Antibody Fv variants against a Dabb family protein from Eubacteriales

Target sequence: MVKHFVIWKLKDAFTVDQNIDHARKIKRSLEGLKGQIDGLVDIKVQDELLSSSSGTVLLDTTFVDEAALKAYQTNPKHLEVASFVRSVAQERLSADYEC

Starting Fv, numbered sequentially along each chain: VH: EVQLVESGGGLVQPGGSLRLSCAASGFTIRTYGIHWVRQAPGKGLEWVGAIYSSFSFTNYADSVKGRFTISADTSKNTAYLQMNSLRAEDTAVYYCARDDGREDFYGFDYWGQGTLVTVSS VL: DIQMTQSPSSLSASVGDRVTITCRASQVIRSNLAWYQQKPGKAPKLLIYAASSLQSGVPSRFSGSGSGTDFTLTISSLQPEDFATYYCQQDYYNPTTFGQGTKVEIK

Co-folded model of the target and the binder:
């Protein structure tokens, strides 16, 4: 299995309340992909991170293999969410590993 | 094939209104951000605003906020720019452009050919 | 708003020359920068995204470099079809902003 973690920092140009709303939209949309994408085993989003965090939103996904992760990144249902995330996020870091 | 086609430009008096259309083909506008960018004659590019229709998210440049409204009709695969209280400084060619949904992609990969709006008395 | 300042405003060069255009952001924008080519009467065309990634279908003579505040578009061997105006765009801060443009003329 493959783990795919992503952390985003939402844009400073938005107010705190706007970014709370953006994070909730990201959570609903990404978690809504559960059962919709082949090879996606599990998906969880944390939209309320502790103030010690450097980022705002954390994605935790599990895939059957690397091929499934690659297919996910170009899946139209994921692209729709990714396009919105890029409009509200200024930083993205990711980590992928076998488990 | 991805294509964007603007329409609805023309001559309008100051204080008037005009509605532009951006018809998309080869992709669904639900999947991508649709942006409006304008270019005054002989000048550079100025971002006007954007819509991410699946997220009910719109954003506008300060110069047009409160006067312009961006909307979409996903059943027609078309975005709209409603321009109200038009001023002479709104005279420009108006482009619509697509924001690519791929990770770490920062740019507009497809543009329409533009539609001219002239605000003159 | 983030000011994007291009240099030079215009230049003249011969076919085969190496041409360098710079773009400076008023604040750190990391690598969230695109380069566009625009010919008279036409829409802009994306050349470079993410500061250094070449868009599909763009000739390899175009390259981008830089991060943070200072960015460069290079045309390694200028061709007659490269006569155009070039724009940079940042998309790190809201609103997204463009440089004022650099006009490249063939001698």
């Amino acid at each position: 299995m493959v783990k795919h973690f992503v952390i985003w920092k939402l844009k400073d140009a938005f107010t705190v309340d706007q970014n709370i709303d953006h994070a909730r939209k990201i959570k609903r949309s990404l978690e809504g992909l559960k059962g919709q994408i082949d090879g996606l085993v599990d998906i969880k989003v944390q939209d309320e991170l502790l103030s010690s965090s450097s980022g705002t939103v954390l994605l935790d996904t599990t895939f059957v293999d690397e091929a499934a992760l690659k297919a996910y990144q170009t899946n139209p249902k994921h692209l729709e969410v990714a396009s919105f995330v890029r409009s509200v996020a200024q930083e993205r870091l990711s980590a992928d590993y076998e488990c | 094939e991805v294509q964007l086609v603007e329409s609805g430009g023309g001559l309008v008096q100051p204080g008037g209104s005009l509605r532009l259309s951006c018809a998309a083909s080869g992709f669904t506008i639900r999947t991508y951000g649709i942006h409006w960018v304008r270019q005054a004659p002989g000048k550079g590019l100025e971002w006007v605003g954007a819509i991410y229709s699946s997220f009910s998210f719109t954003n506008y440049a300060d110069s047009v906020k409160g006067r312009f409204t961006i909307s979409a009709d996903t059943s027609k695969n078309t975005a709209y720019l409603q321009m109200n209280s038009l001023r002479a400084e709104d005279t420009a060619v108006y482009y619509c452009a697509r924001d690519d949904g791929r990770e770490d992609f920062y740019g507009f990969d497809y543009w329409g050919q533009g539609t001219l709006v002239t605000v003159s008395s | 708003d983030i000011q994007m300042t291009q240099s030079p405003s215009s230049l003249s060069a011969s076919v085969g020359d190496r041409v360098t255009i710079t773009c400076r952001a008023s604040q750190v924008i990391r690598s969230n920068l695109a380069w566009y080519q625009q010919k008279p009467g036409k829409a802009p065309k994306l050349l470079i995204y993410a500061a250094s990634s070449l868009q599909s279908g763009v000739p390899s003579r175009f390259s981008g470099s830089g991060s943070g505040t200072d960015f460069t578009l290079t045309i390694s061997s200028l061709q007659p079809e490269d006569f155009a105006t070039y724009y940079c765009q940042q998309d790190y801060y809201n609103p997204t902003t463009f440089g004022q443009g650099t006009k490249v003329e063939i001698k």

All structures and binding effects below were computed and would need confirming by experiment.

1. The variant combining VH Y52S in CDR-H2 with VH E103D in CDR-H3 ranked worse than the starting design, which remained the incumbent. VH Y52 had rested against target helix residues S83, F84 and S87, while VH E103 had made a hydrogen bond to target Q73 and a salt bridge to target R92. The variant could not be placed reliably on the target. Serine gave up the aromatic surface and aspartate shortened the acid's reach, but their effects could not be separated.

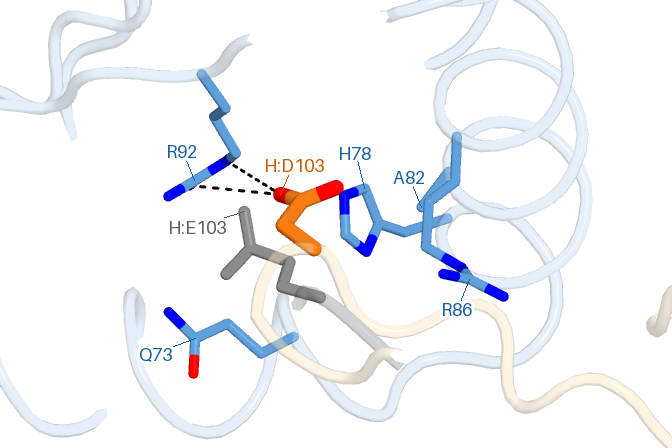
VH E103D near target Q73, R86 and R92, with the old side chain gray, the new one orange and target residues blue. The close-ups each come from a single predicted structure, whose polar contacts are dashed; the text follows the consensus of the predictions, so the two can differ.

2. VL D91Y, in CDR-L3, was predicted to diminish binding and was dropped. The aspartate had made no persistent contact with the target, yet the tyrosine variant yielded no dependable complex. Lost contacts therefore did not explain the result. The ring may have been too bulky, or the negative charge may have mattered near basic target residues.

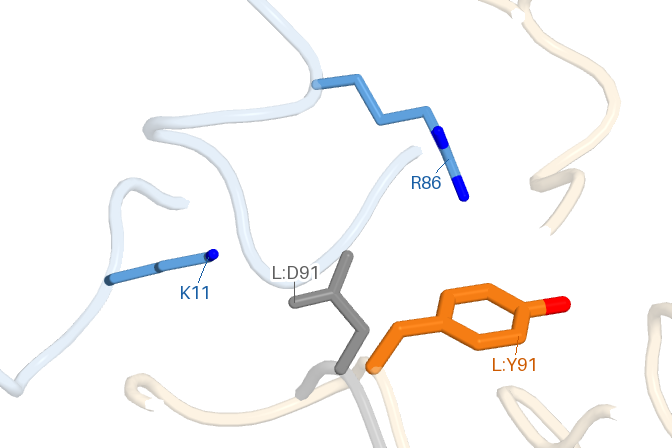
VL D91Y with target K11 and R86.

3. With VH F57P in CDR-H2, predicted affinity decreased, and the incumbent stayed. The phenylalanine had lain against a hydrophobic patch formed by target F14, F84 and V88. With proline, the binding geometry became uncertain. Proline offers less nonpolar surface and constrains the backbone, and either could have cost the loop its fit.

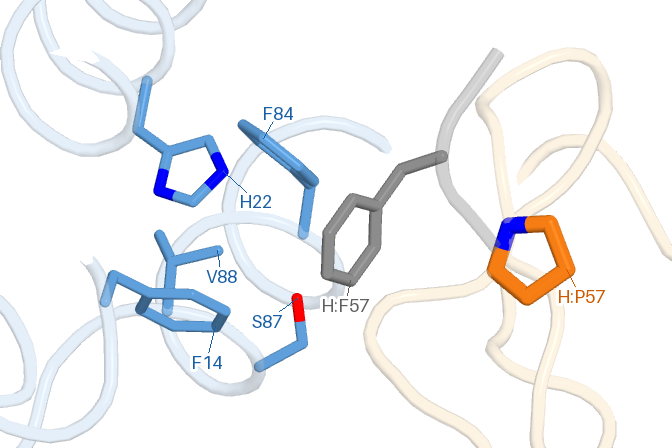
VH F57P overlaid on the earlier design's pose, with target F14, F84 and V88.

4. VH T31H, in CDR-H1, ranked about level with the incumbent and was not kept. Histidine preserved the threonine's contact with target E80 and added a hydrogen bond to it. VH Y106 and VL D91 also engaged target R86, but VH R30 lost its salt bridge to target E80. The gains and the loss may have cancelled.

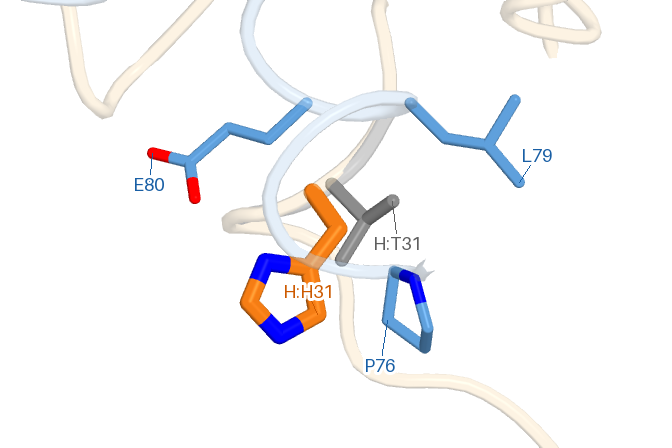
VH T31H with target P76, L79 and E80.

5. VH Y52V was predicted to boost binding greatly and became the incumbent. Valine retained the tyrosine's contacts with target S83 and F84, while VH F57 took over the contact with target S87. VH T31 left target E80 and formed a backbone hydrogen bond to target S83. Hydrogen bonds from VH S54 to target E80 and from the VH F55 backbone to target K25 disappeared. A compact hydrophobic side chain probably let the loops seat better on the helix, while covering target F84 as the serine of variant 1 could not.

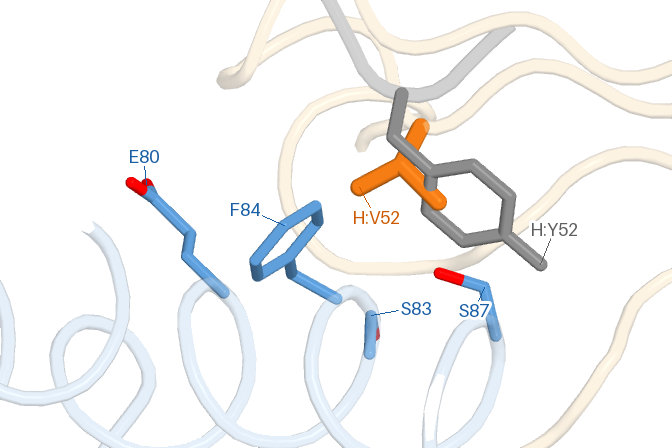
VH Y52V with target S83, F84 and S87.

6. Predicted affinity was essentially unchanged by VH F105E in CDR-H3, so the mutation was set aside. Both residues hydrogen-bonded to target R86 through their backbone, which would explain why an acid could replace an aromatic ring. The glutamate formed no salt bridge, and a new contact between VH E103 and target A82 brought no evident benefit.

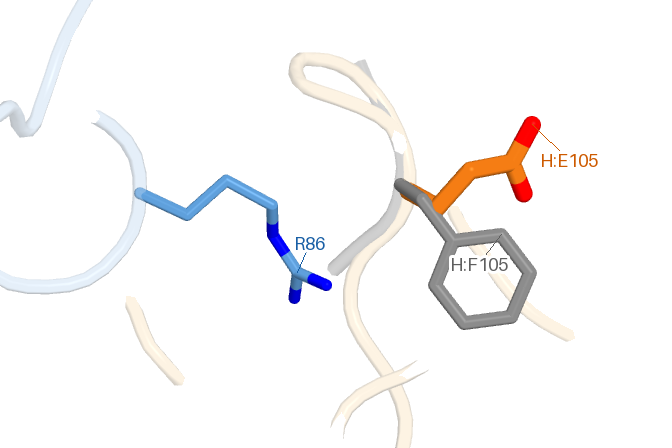
VH F105E with target R86.

7. Together, VH T31K and VH G101N ranked far worse than the incumbent and were discarded. Lysine kept the backbone hydrogen bond to target S83 but lost the threonine's contact with target L79. In CDR-H3, the glycine had only grazed the target helix, whereas asparagine pressed against L79 and S83, hydrogen-bonding to the former's backbone and to the latter. The added bonds did not explain the decline. Crowding or strain from replacing glycine was plausible, but the lysine could also have been responsible.

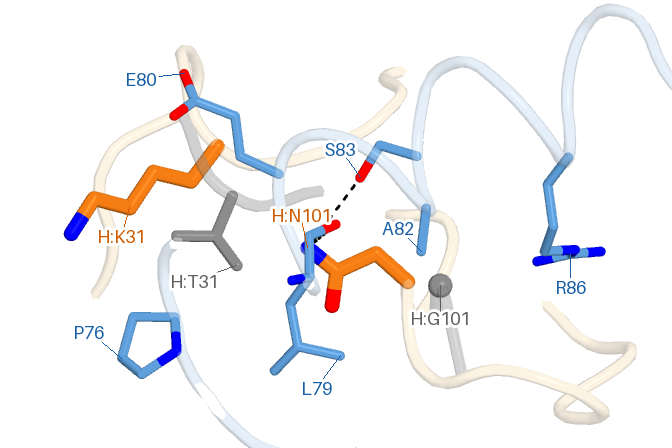
VH T31K and VH G101N with target L79, A82, S83 and R86.

8. Pairing VH Y32T in CDR-H1 with VH E103D left the ranking about the same, and neither was adopted. Position 32 stayed marginal, going from light contact with target L79 and S83 to brushing S83 alone. Aspartate maintained the salt bridge to target R92, so the shorter acid could still reach. VL R30, Y92 and N94 gained contacts with target E91, Q90 and K11, respectively, without a net advantage.

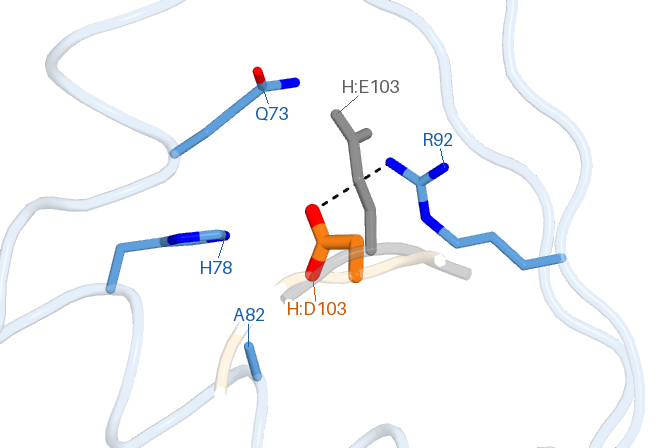
VH E103D with target Q73, A82 and R92.

9. VH R30K, in CDR-H1, had little effect on predicted affinity, and arginine was retained. Lysine still lay against target E80 but no longer formed the salt bridge. This suggested that the ion pair contributed little, as often happens when charges are exposed to water.

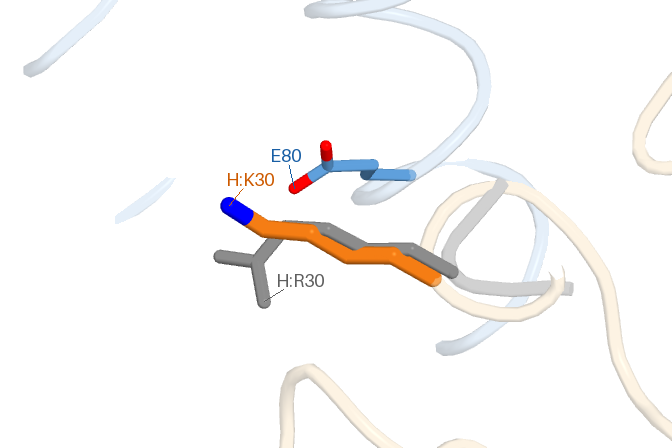
VH R30K with target E80.

10. The CDR-H3 mutation VH Y106E ranked on a par with the incumbent and was not carried forward. Tyrosine had only skimmed target R86, and glutamate made no lasting target contact, although VH E103 picked up target A82. Placing an acid near an arginine was evidently not enough to form a salt bridge.

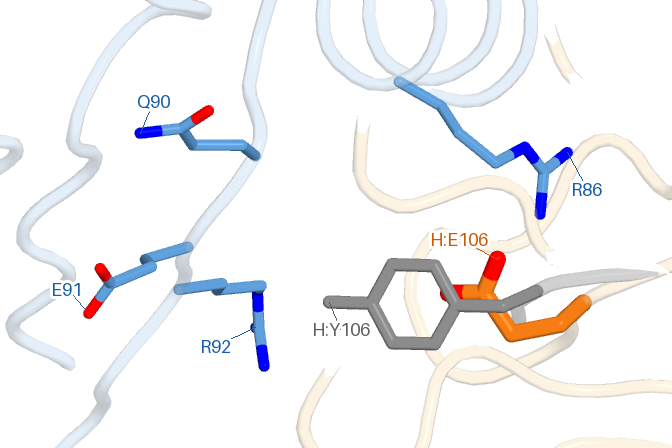
VH Y106E with target R86 and R92.

11. Predicted affinity increased with VH F105L plus VL N94E, and both entered the incumbent. Leucine preserved the backbone hydrogen bond to target R86. In CDR-L3, glutamate kept the asparagine's contact with target A13 and added a salt bridge to K11 in the same target loop. That charge pair was the likelier source of the gain, although neither mutation was tested alone.

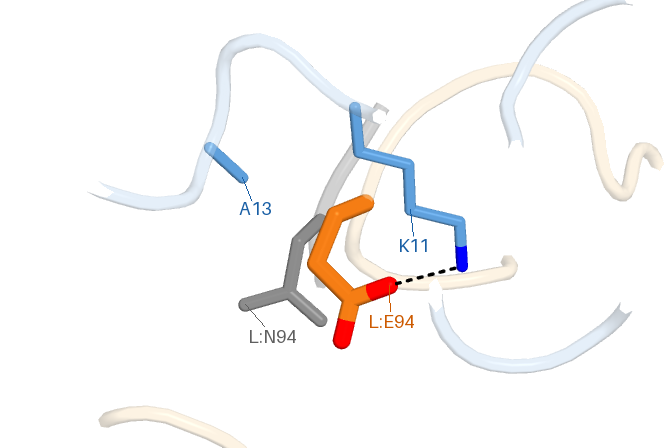
VL N94E with target K11 and A13.

12. VH S54D, in CDR-H2, was predicted to diminish binding sharply and was rejected. Serine had sat against target E80, and the aspartate variant gave no trustworthy binding pose. Repulsion between neighboring carboxylates was a likely cause, perhaps worsened by the larger side chain.

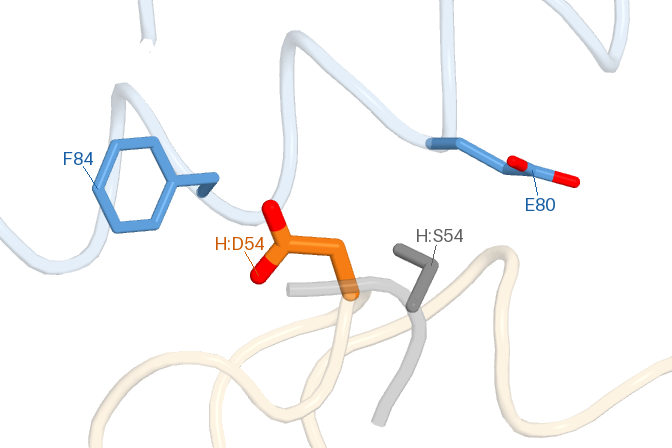
VH S54D overlaid on the earlier design's pose, with target E80 and F84.

13. Combining VH F55I in CDR-H2 with VH L105N produced a large decrease in predicted affinity, leaving the incumbent in place. Phenylalanine had spanned target S29, V81 and F84, but isoleucine reached only F84, and VH F57 lost target F14. New contacts from VH T31 to target P76 and from VH S54 to the target E80 backbone did not compensate. Asparagine 105 kept the backbone bond to target R86, so reduced hydrophobic coverage by CDR-H2 was the more plausible cause, though it was not isolated.

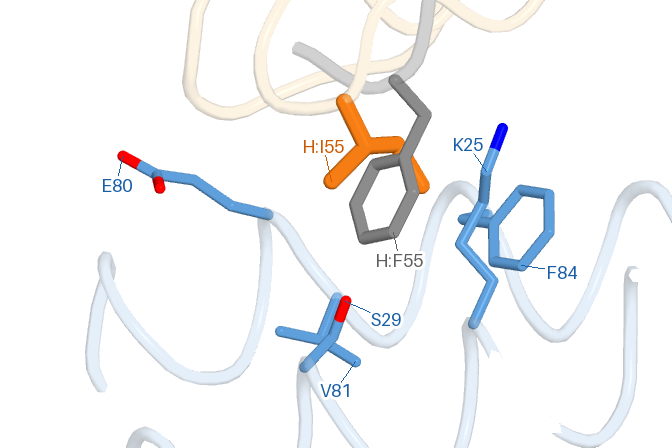
VH F55I with target S29, V81 and F84.

14. VL Y93K, in CDR-L3, ranked worse and was not retained. Tyrosine had made only glancing contact with target Q90, whereas lysine lay against it and formed a salt bridge to target D12. These contacts did not account for the decline. The cost of ordering a long, flexible side chain, or of bringing positive charge near target K11, may have outweighed them.

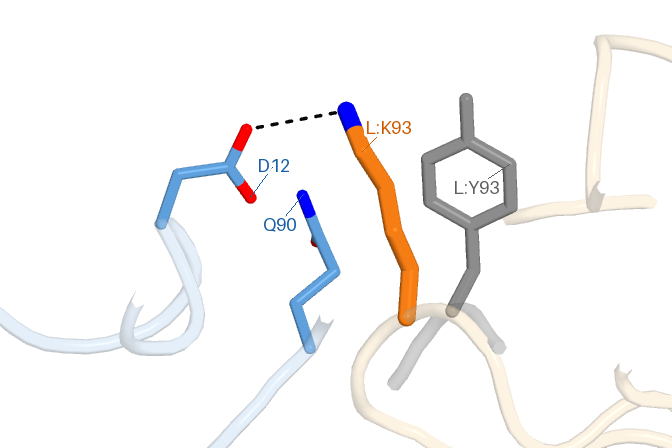
VL Y93K with target D12 and Q90.

15. VL Y93N ranked better and became the incumbent. In place of the tyrosine's faint contact with target Q90, asparagine settled against target A13 and hydrogen-bonded to its backbone. VL N32 gained a hydrogen bond to the target Q90 backbone, VL D91 formed a salt bridge to target K11, and VL E94 shifted from target A13 to F14. A short, neutral amide apparently let CDR-L3 fit this loop more closely than tyrosine or lysine had.

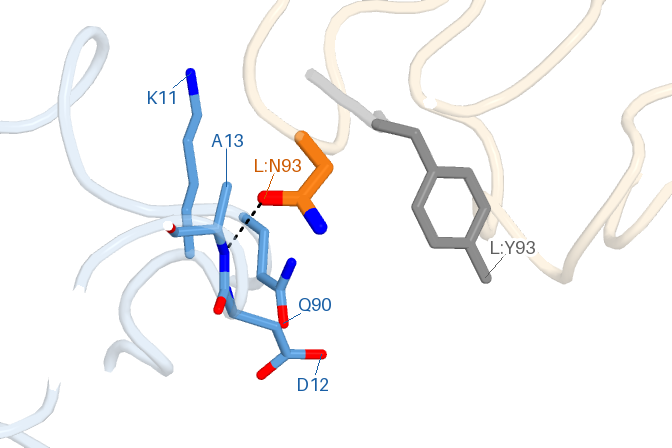
VL Y93N with target K11, A13 and Q90.

16. VH E103D together with VL R30S in CDR-L1 was predicted to leave binding much as it was, and the incumbent stood. Aspartate again held the salt bridge to target R92. Serine lost the arginine's contact and salt bridge with target E91, suggesting that this pair was dispensable, unless the aspartate masked its loss.

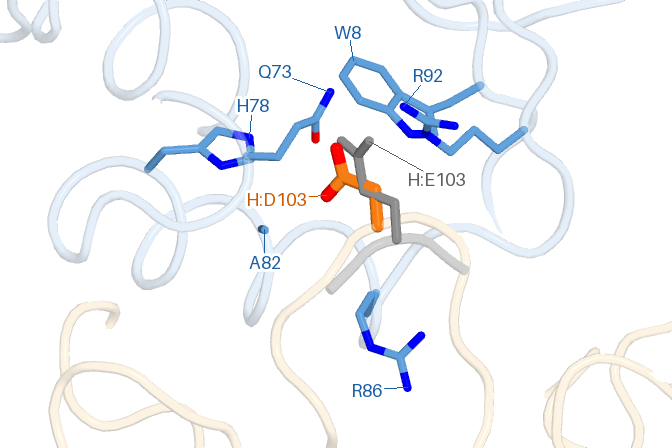
VH E103D with target Q73, R86 and R92.

17. The ranking hardly moved with VH S54G, which was not adopted. Glycine kept only a trace of the serine's contact with target E80, and VH F55 came against that residue instead. Read alongside variant 12, this suggested that the hydroxyl mattered less than keeping the position small and uncharged.

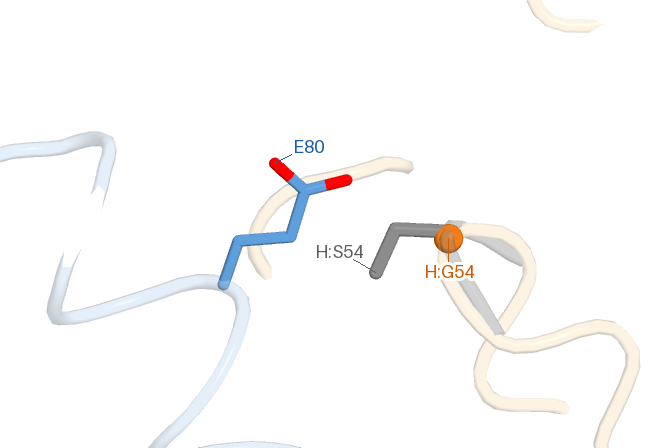
VH S54G with target E80.

The best design overall was variant 15, which carried VH Y52V, VH F105L, VL Y93N and VL N94E. It ranked far better than the starting Fv, and its interface was modelled with confidence.

Final sequence: VH: EVQLVESGGGLVQPGGSLRLSCAASGFTIRTYGIHWVRQAPGKGLEWVGAIVSSFSFTNYADSVKGRFTISADTSKNTAYLQMNSLRAEDTAVYYCARDDGREDLYGFDYWGQGTLVTVSS VL: DIQMTQSPSSLSASVGDRVTITCRASQVIRSNLAWYQQKPGKAPKLLIYAASSLQSGVPSRFSGSGSGTDFTLTISSLQPEDFATYYCQQDYNEPTTFGQGTKVEIK

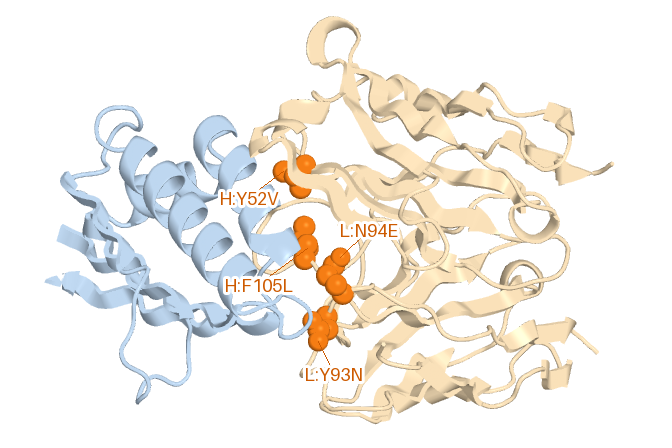
The final complex, with the target pale blue, the Fv pale orange and side chains that differ from the start shown as orange spheres.

Against this target, the predictions favored hydrophobic coverage of the surface around target F84. That meant a compact valine at VH 52, with phenylalanines at VH 55, reaching target S29 and V81, and at VH 57, reaching target F14 and V88. At the target's K11 to F14 loop, they favored a short, neutral hydrogen-bonding residue at VL 93 and acids at VL 91 and 94 facing K11.

Target R86 was held by VH D99, which was never varied, and by the backbone of VH 105, where the side chain seemed to matter little. Either acid at VH 103 reached target R92, while the salt bridges from VH R30 and VL R30 appeared less important.

The predictions argued against an acid at VH 54 beside target E80, proline at VH 57, tyrosine at VL 91 and lysine at VL 93. VH Y52S, F55I, T31K, G101N and L105N also warranted caution, though each appeared only in a losing pair. Overall, side chains that suited the local shape and charge were favored, and an extra hydrogen bond or salt bridge did not by itself ensure higher predicted affinity.